Client: The target is a GFA family protein from Zavarzinia: MSDAPARPVTAADPLTGSCLCGAVRYRITAAPNSVSHCHCTLCRKAAGAGFVTWATVPRAAFALEGRVTEYAWSPRSRRQFCARCGSQLTFRFVELAEEIDFTCATLDDPSRISPEYHTWVSKQLPWIVLGEDNIPHYAEWGVDSVPEGA

The starting nanobody, numbered sequentially along its chain, is: QVQLQESGGGLVQPGGSLRLSCAASGDFLKMKSVGWYRQAPGHQRELVAVKMGPRRLSYTESVKGRFTISRDNARKMVYLQMNSLKPEDTAVYYCNADKEFWGFSYSSEYMYWGQGTQVTVSS

The two are predicted to dock like this:
């Protein structure tokens, strides 16, 4: 197994990523504050995926070019996705204006980050079988906020 | 249902420290986030610090590096350690808990507030 450390994230060696069609591109110039796998129902439905890996960075360290569409499931959160191809790219809380999350699966080189924990494993799909990854698994502290039948 | 009661406010000199405490009763462990807000005279109530779920901590910019929120589930307590206090930190500080924080609730059914504790930083 490789012990090589990931290259530091800096303005001189940023993380970069894009949507599926390439029309939206982004760069990150500071190391993420948090990287996690979210199994909640909202993330699953928004991405059409079993779970979504998010990294949280300062808003000032995140730059995006290209046209996105923004969706507000509630007044307190916003999700952005590519206006052309629909790739989910960002999430933010309105009250936390200085932070933004991005989807790690859309990075050009995802190996430059390492997830630190799982959240909402109480909503983990029963047919998603995960191996041991030696990071904390949190059942949840929240109520699932997806309306019935949505 | 949760009831919240703050303590630890007071008068302090600029550069000083205070530790605010928030004692909870009832369904504290069901709360998805805990936080501190503050309101100065003539101003809207503003977010100071929030702890969302098990690991995510966020602070308003003016207090980063000076204030620390923590949550003690065993004792049903929320704390705000305030260091390097400035006159502009003068406000009533409110403890908050939110059952439905995950991007969703301005509903009063899901948000719970303490009565507030006054912090005064003399100039």
């Amino acid at each position: 197994m490789s012990d090589a450390p990931a290259r530091p994230v800096t303005a001189a060696d940023p993380l970069t990523g894009s949507c599926l069609c390439g029309a939206v591109r982004y760069r990150i110039t500071a190391a993420p504050n948090s990287v996690s796998h979210c199994h909640c129902t909202l993330c699953r439905k928004a991405a059409g995926a079993g779970f979504v890996t998010w990294a949280t960075v300062p808003r000032a360290a995140f730059a995006l070019e290209g046209r996105v569409t923004e969706y507000a499931w509630s007044p307190r959160s916003r999700r952005q996705f590519c206006a052309r191809c629909g790739s989910q790219l960002t999430f933010r809380f309105v009250e936390l204006a200085e932070e933004i999350d991005f989807t790690c699966a859309t990075l050009d080189d995802p190996s430059r980050i390492s997830p630190e924990y799982h959240t909402w494993v109480s909503k983990q799909l029963p047919w998603i079988v995960l191996g041991e990854d030696n990071i904390p698994h949190y059942a949840e502290w929240g109520v699932d906020s997806v309306p019935e039948g949505a | 249902q949760v009831q919240l009661q703050e303590s630890g406010g007071g008068l302090v000199q600029p550069g000083g420290s205070l530790r605010l405490s928030c004692a909870a009763s009832g369904d504290f462990l069901k709360m998805k986030s805990v936080g501190w807000y503050r309101q100065a005279p003539g101003h809207q109530r503003e977010l100071v610090a929030v702890k969302m779920g098990p690991r995510r901590l966020s602070y308003t910019e003016s207090v980063k590096g000076r204030f620390t929120i923590s949550r003690d589930n065993a004792r049903k307590m929320v704390y705000l350690q305030m260091n390097s206090l400035k006159p502009e930190d003068t406000a009533v500080y409110y403890c908050n808990a939110d059952k439905e924080f995950w991007g969703f609730s301005y509903s009063s059914e899901y948000m719970y507030w303490g009565q507030g504790t006054q912090v005064t930083v003399s100039s």

Consultant: All structures and binding effects described here are computed predictions rather than measurements.

Client: What does the first trial, M52L+S58A in the binder's CDR2, do?

Consultant: Predicted affinity falls, so the starting design stays. Its Met52 rests on target Phe93 and Leu96, while its Ser58 touches that leucine and hydrogen-bonds to target Glu99. Alanine lacks the hydroxyl for this bond, and branched leucine may fit less easily than flexible methionine, but the variant has no reliable pose to confirm either idea.

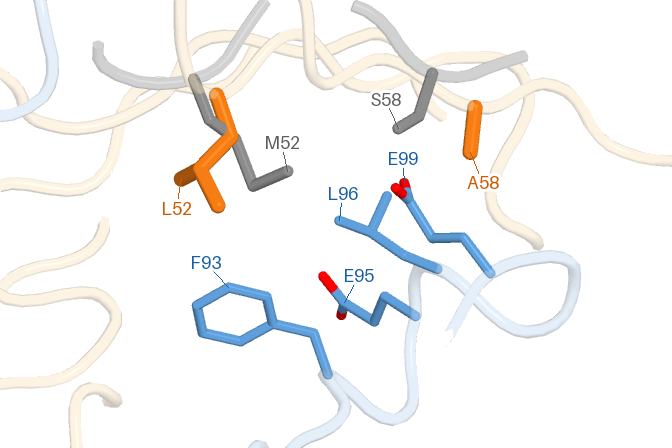
M52L+S58A is shown near target Phe93, Leu96 and Glu99, with old side chains gray, new ones orange and target residues blue. These views use one predicted model apiece and draw its polar contacts as dashes; a bond that most other predictions lack is treated as absent in the text.

Client: What about S58Y+Y106D, in CDR2 and CDR3?

Consultant: Predicted affinity rises, and both substitutions carry forward. Binder Tyr58 spreads across target Leu96, Glu98 and Glu99 and hydrogen-bonds to the target backbone at Ala97 and Glu98. Binder Asp106 keeps the old tyrosine's contact with target Pro75 but not Arg76. The longer reach at 58 plausibly helps, though the two effects are not separated.

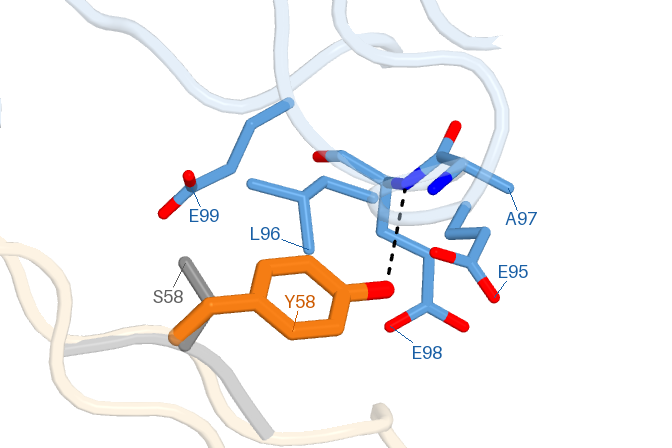
S58Y is shown beside target Leu96, Ala97, Glu98 and Glu99.

Client: And Y58S+F104Y?

Consultant: It underperforms the best design so far in silico. Binder Ser58 regains its bond to target Glu99 but gives up the backbone bonds and broader packing, a likely cost. In CDR3, the more polar Tyr104 still meets target Leu42 but trades target Trp120 for Trp73.

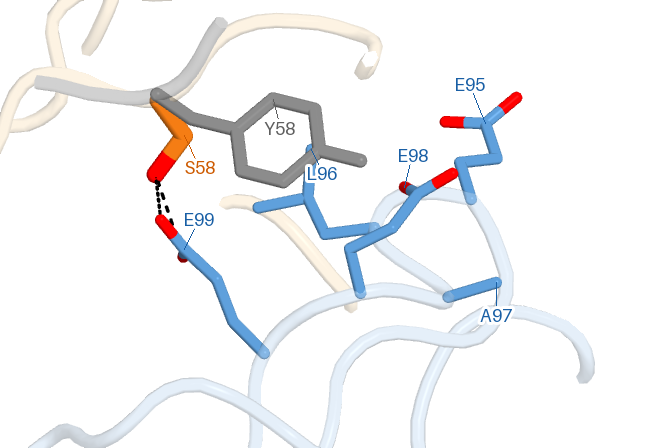
Y58S appears against the target stretch from Glu95 to Glu99.

Client: How does P54H+R56L in CDR2 fare?

Consultant: Predicted affinity falls sharply. Binder Pro54 lies against target Tyr138, and binder Arg56 touches target Phe93 while forming salt bridges with target Glu99 and Asp101. Leucine cannot pair with those acids, and histidine may loosen the turn. The new contacts are too uncertain to describe.

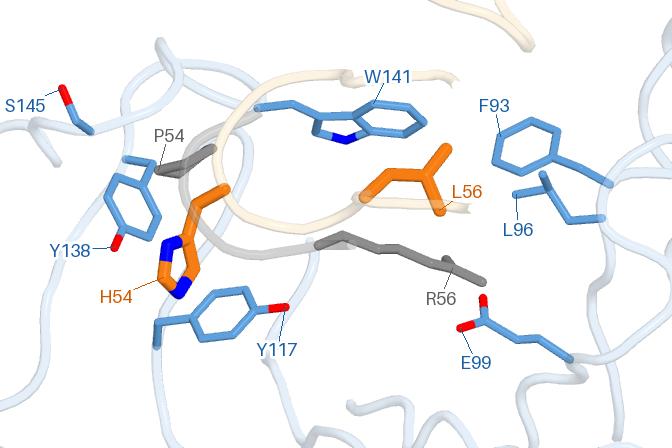
P54H+R56L is drawn with target Phe93, Glu99, Tyr138 and Trp141.

Client: What happens with P54A+M111Y?

Consultant: The pair is predicted to be very harmful, and no dependable pose emerges. Alanine removes the proline ring that meets target Tyr138, while tyrosine adds bulk in CDR3 where Met111 only grazes target Arg76. Either could be responsible.

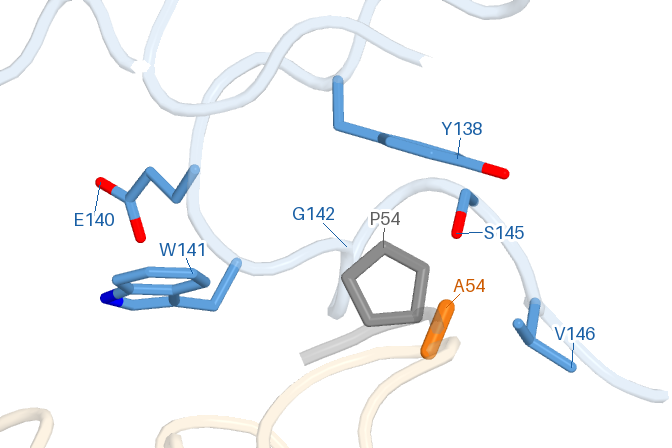
P54A is shown near target Tyr138, Trp141 and Gly142.

Client: And G53D+S105L?

Consultant: It underperforms badly in silico. Gly53 in CDR2 skims target Trp141 and Gly142, and Ser105 in CDR3 skims target Arg76. Such light contacts do not explain the loss, and the variant cannot be placed with confidence. Perhaps the CDR2 turn needs glycine's flexibility.

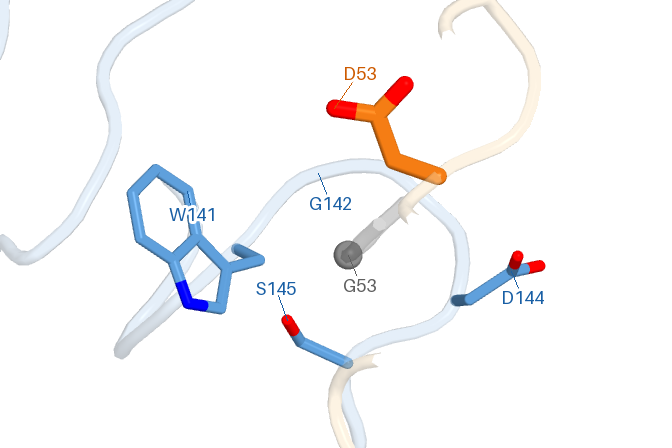
G53D is drawn beside target Trp141, Gly142 and Asp144.

Client: What does F101L+F104R do in CDR3?

Consultant: It is predicted to be harmless but brings no gain, so it is not kept. Binder Phe101 lies on target Trp120 and Trp141, and binder Phe104 on target Leu42 and Trp120. The new leucine merely brushes target Arg76, and the arginine finds no lasting partner. Those two rings apparently contribute less than their contacts suggest.

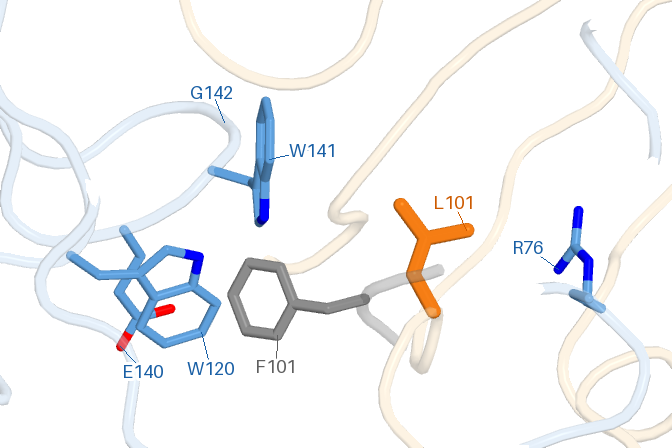
F101L is shown with target Arg76, Trp120 and Trp141.

Client: How about F104T+M111R, in the same loop?

Consultant: This outperforms in silico and becomes the best design so far. Binder Thr104 exchanges aromatic packing for glancing contact with target Leu42, Trp73 and Ser74. Binder Arg111 settles against target Arg76 despite their shared charge. Arginines can stack their flat ends, but these contacts do not clearly explain the gain.

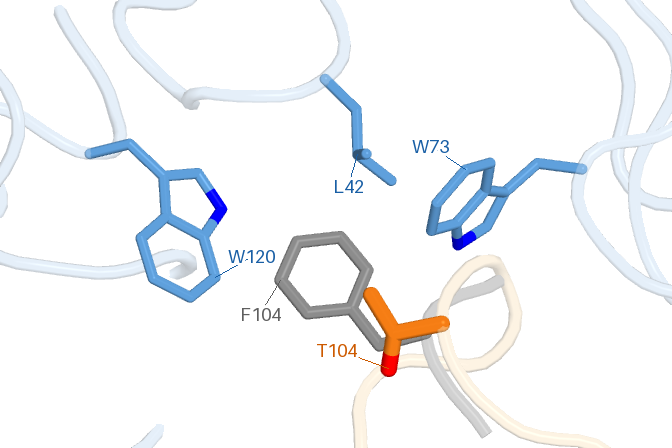
F104T appears near target Leu42, Trp73 and Trp120.

Client: What comes of R56N+Y58S?

Consultant: Predicted affinity falls steeply. Binder Asn56 keeps contact with target Trp141 but loses target Phe93 and the salt bridge to Glu99. Binder Ser58 again lacks tyrosine's bonds to the target backbone. Both replacements seem too short to cover this mixed hydrophobic and acidic patch.

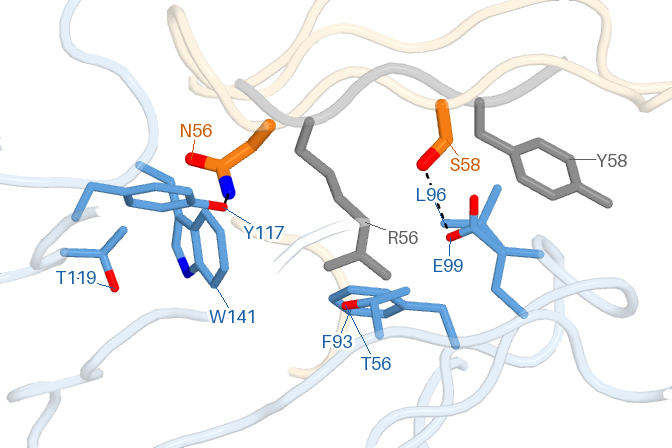
R56N+Y58S is shown with target Phe93, Leu96, Glu99 and Trp141.

Client: And P54Y+R55F in CDR2?

Consultant: Predicted affinity is about unchanged, and neither is kept. Binder Tyr54 retains target Gly142 but leaves Tyr138. Binder Phe55 loses arginine's salt bridge to target Glu116 yet still lies on target Tyr117 and Tyr138, suggesting that packing matters more there than positive charge.

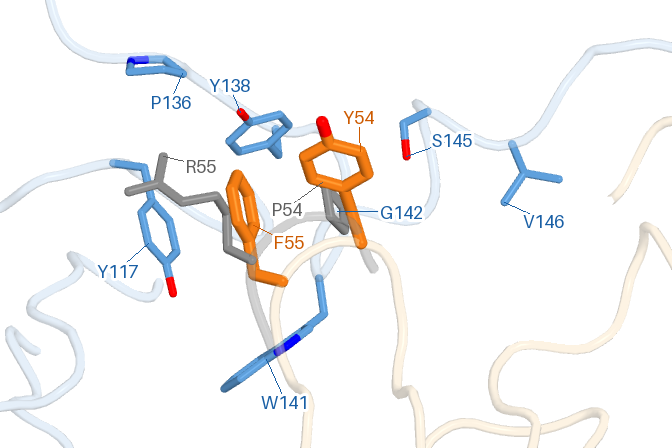
P54Y+R55F is drawn near target Tyr117, Tyr138 and Gly142.

Client: What about R55F+R56Y?

Consultant: That is predicted to be harmful. Binder Phe55 now touches only target Tyr138. Binder Tyr56 swaps target Phe93 for Leu96, and the salt bridge to target Glu99 becomes a hydrogen bond. Since R55F is tolerated in the previous trial, losing the binder's Arg56 is the likelier cause.

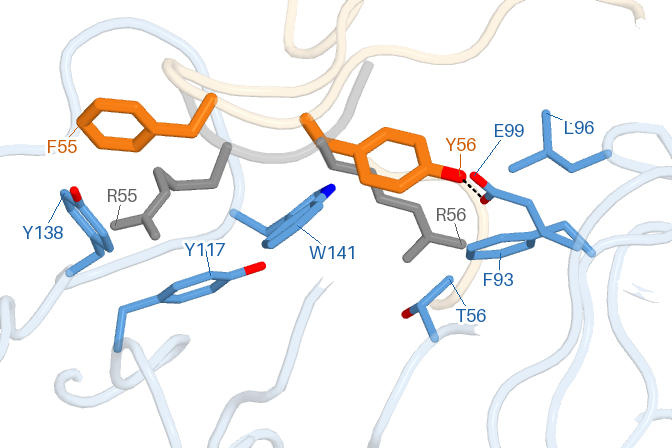
R55F+R56Y appears with target Phe93, Leu96, Glu99 and Tyr138.

Client: How does Y58F+G103P do?

Consultant: It underperforms by a wide margin in silico, with no trustworthy pose. Phenylalanine lacks the hydroxyl that presumably bonds to the backbone of target Ala97 and Glu98. Proline may also distort CDR3 where Gly103 passes close to target Trp73, Ser74 and Ser77.

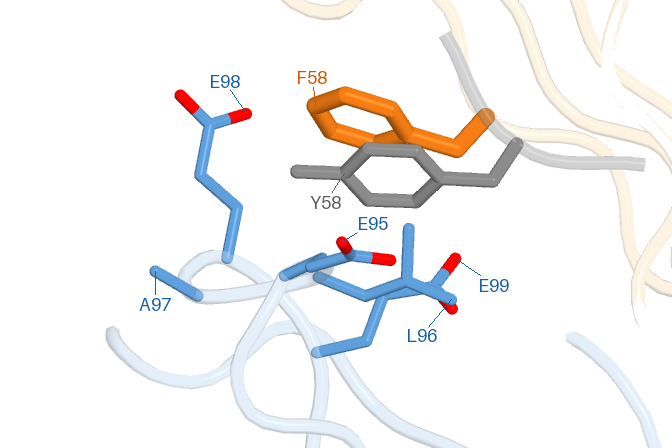
Y58F is shown beside target Leu96, Ala97 and Glu98.

Client: And E100F+F101P in CDR3?

Consultant: The pair is predicted to be helpful, and both join the best design so far. Binder Glu100 has no stable partner, whereas Phe100 makes a backbone hydrogen bond with target Arg76. Binder Pro101 keeps target Trp141 and releases Trp120, and binder Lys32 and Pro54 also come to touch target Trp141. The gain may reflect a reshaped loop, as the new phenyl ring shows no packing of its own.

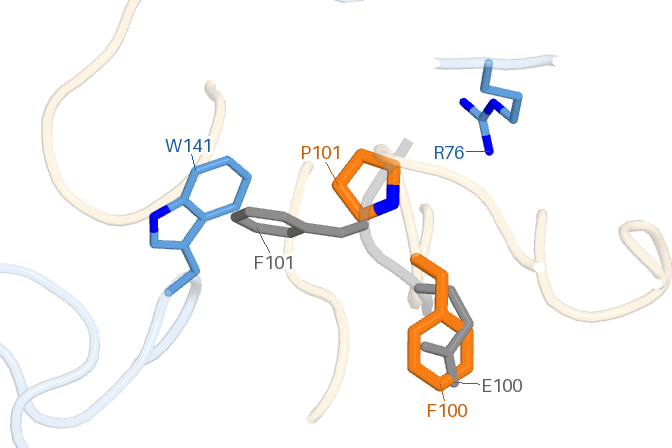
E100F+F101P is shown near target Arg76 and Trp141, with the old binder laid onto the new pose.

Client: What does G103F+R111D do?

Consultant: Predicted affinity falls a long way. In the best design so far, Arg111 touches target Arg76 and forms a salt bridge with target Glu95. Aspartate, shorter and negative, loses both. Binder Phe103 gains no contact over glycine, and neighboring Trp102 loses its backbone bond to target Ser77, so charge and loop shape may both contribute.

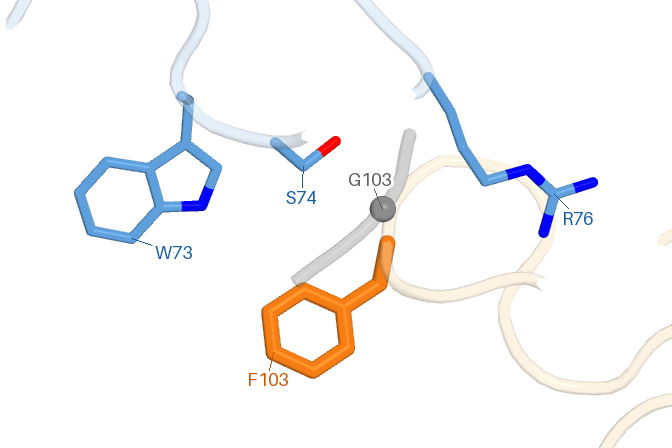
G103F is drawn with target Trp73, Ser74 and Arg76.

Client: What about M31W+F100L, in CDR1 and CDR3?

Consultant: It is predicted to be strongly harmful. Neither methionine nor tryptophan at binder position 31 holds on to the target, and binder Leu100 loses the backbone bond to target Arg76. The pose shifts, taking binder Lys32 and Pro54 off target Trp141, which suggests a largely indirect effect.

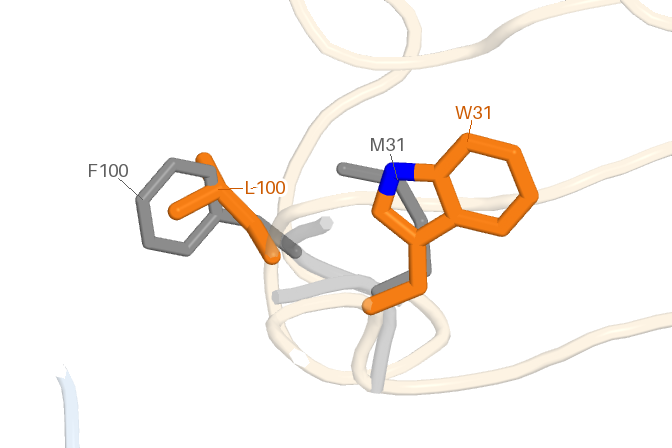
M31W+F100L is shown with the old binder laid onto the new pose and no target residue near enough to draw.

Client: And P101F+R111M?

Consultant: It underperforms heavily in silico. Binder Phe101 reaches target Phe93 and Trp120 as well as Trp141, but binder Phe100 and Trp102 lose their backbone bonds to target Arg76, Ser74 and Ser77. Binder Met111 still touches target Arg76 but cannot form the salt bridge to Glu95. Extra packing apparently fails to repay the polar losses.

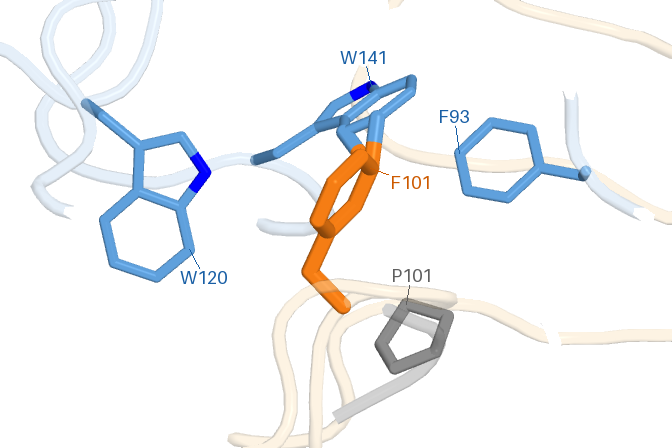
P101F is shown near target Phe93, Trp120 and Trp141, with the old binder laid onto the new pose.

Client: How does R55E+T104F fare?

Consultant: Predicted affinity falls greatly. Binder Glu55 stays on target Tyr117 and Tyr138, adding a hydrogen bond to the latter. Binder Phe104 gains packing with target Cys40, Leu42 and Trp120 and a backbone bond to target Trp73. However, binder Phe100 and Trp102 lose backbone bonds to target Arg76 and Ser77. That loss, or a negative charge near target Glu116, may outweigh the additions.

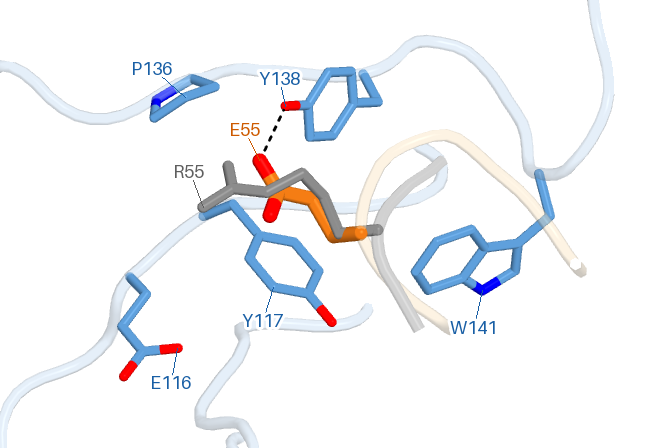
R55E appears beside target Glu116, Tyr117 and Tyr138.

Client: What happens with L29F+R56Y?

Consultant: This is predicted to be very harmful. In CDR1, Leu29 grazes target Val143, whereas Phe29 meets target Glu148. Binder Tyr56 keeps target Phe93 but forfeits the salt bridges to Glu99 and Asp101. The pose moves, and CDR3 loses backbone bonds to target Arg76 and Ser74. The missing arginine is a plausible cause, since every trial replacing it underperforms.

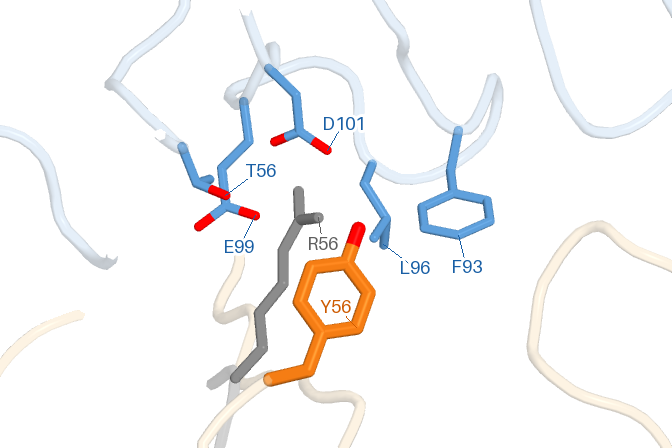
R56Y is drawn with target Phe93, Glu99 and Asp101.

Client: Which design is best overall?

Consultant: The one carrying S58Y+E100F+F101P+F104T+Y106D+M111R, which far outperforms the start in silico and has a confidently predicted interface. Its sequence is: QVQLQESGGGLVQPGGSLRLSCAASGDFLKMKSVGWYRQAPGHQRELVAVKMGPRRLYYTESVKGRFTISRDNARKMVYLQMNSLKPEDTAVYYCNADKFPWGTSDSSEYRYWGQGTQVTVSS

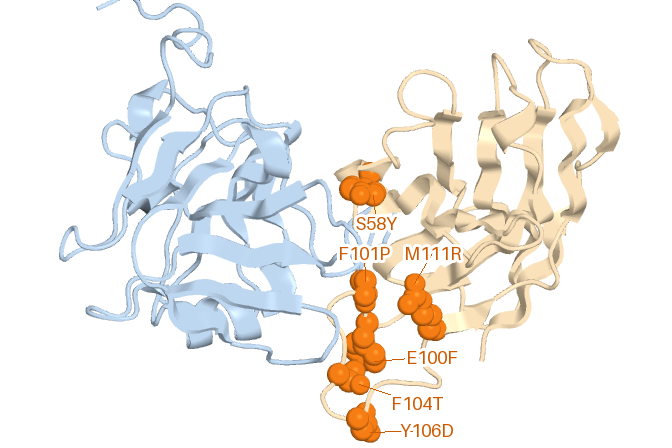
The whole final complex shows the target in pale blue, the binder in pale orange and the side chains that differ from the start as orange spheres.

Client: So what does this target want from a binder?

Consultant: In CDR2, the predictions favor arginine at 56 to pair with target Glu99 and Asp101, and tyrosine at 58, offering a ring for target Leu96 and a hydroxyl for the nearby backbone. Binder Met52 supplies hydrophobic contact with target Phe93, Leu96 and Trp141. Binder positions 54 and 55, beside the target's aromatic rings, tolerate an aromatic pair.

In CDR3, they favor Phe100, Pro101 and a small Gly103, in a loop that makes backbone bonds with target Ser74, Arg76 and Ser77 and sets binder Trp102 among target Trp73, Trp120 and Trp141. Threonine suffices at 104. Binder Arg111 and Asp98 provide opposite charges for target Glu95 and Arg76, respectively.

Because the substitutions come in pairs, individual roles remain inferences. Still, the predictions argue against removing the binder's arginines at 56 and 111, giving up its Tyr58, or adding CDR3 bulk at the expense of backbone hydrogen bonds.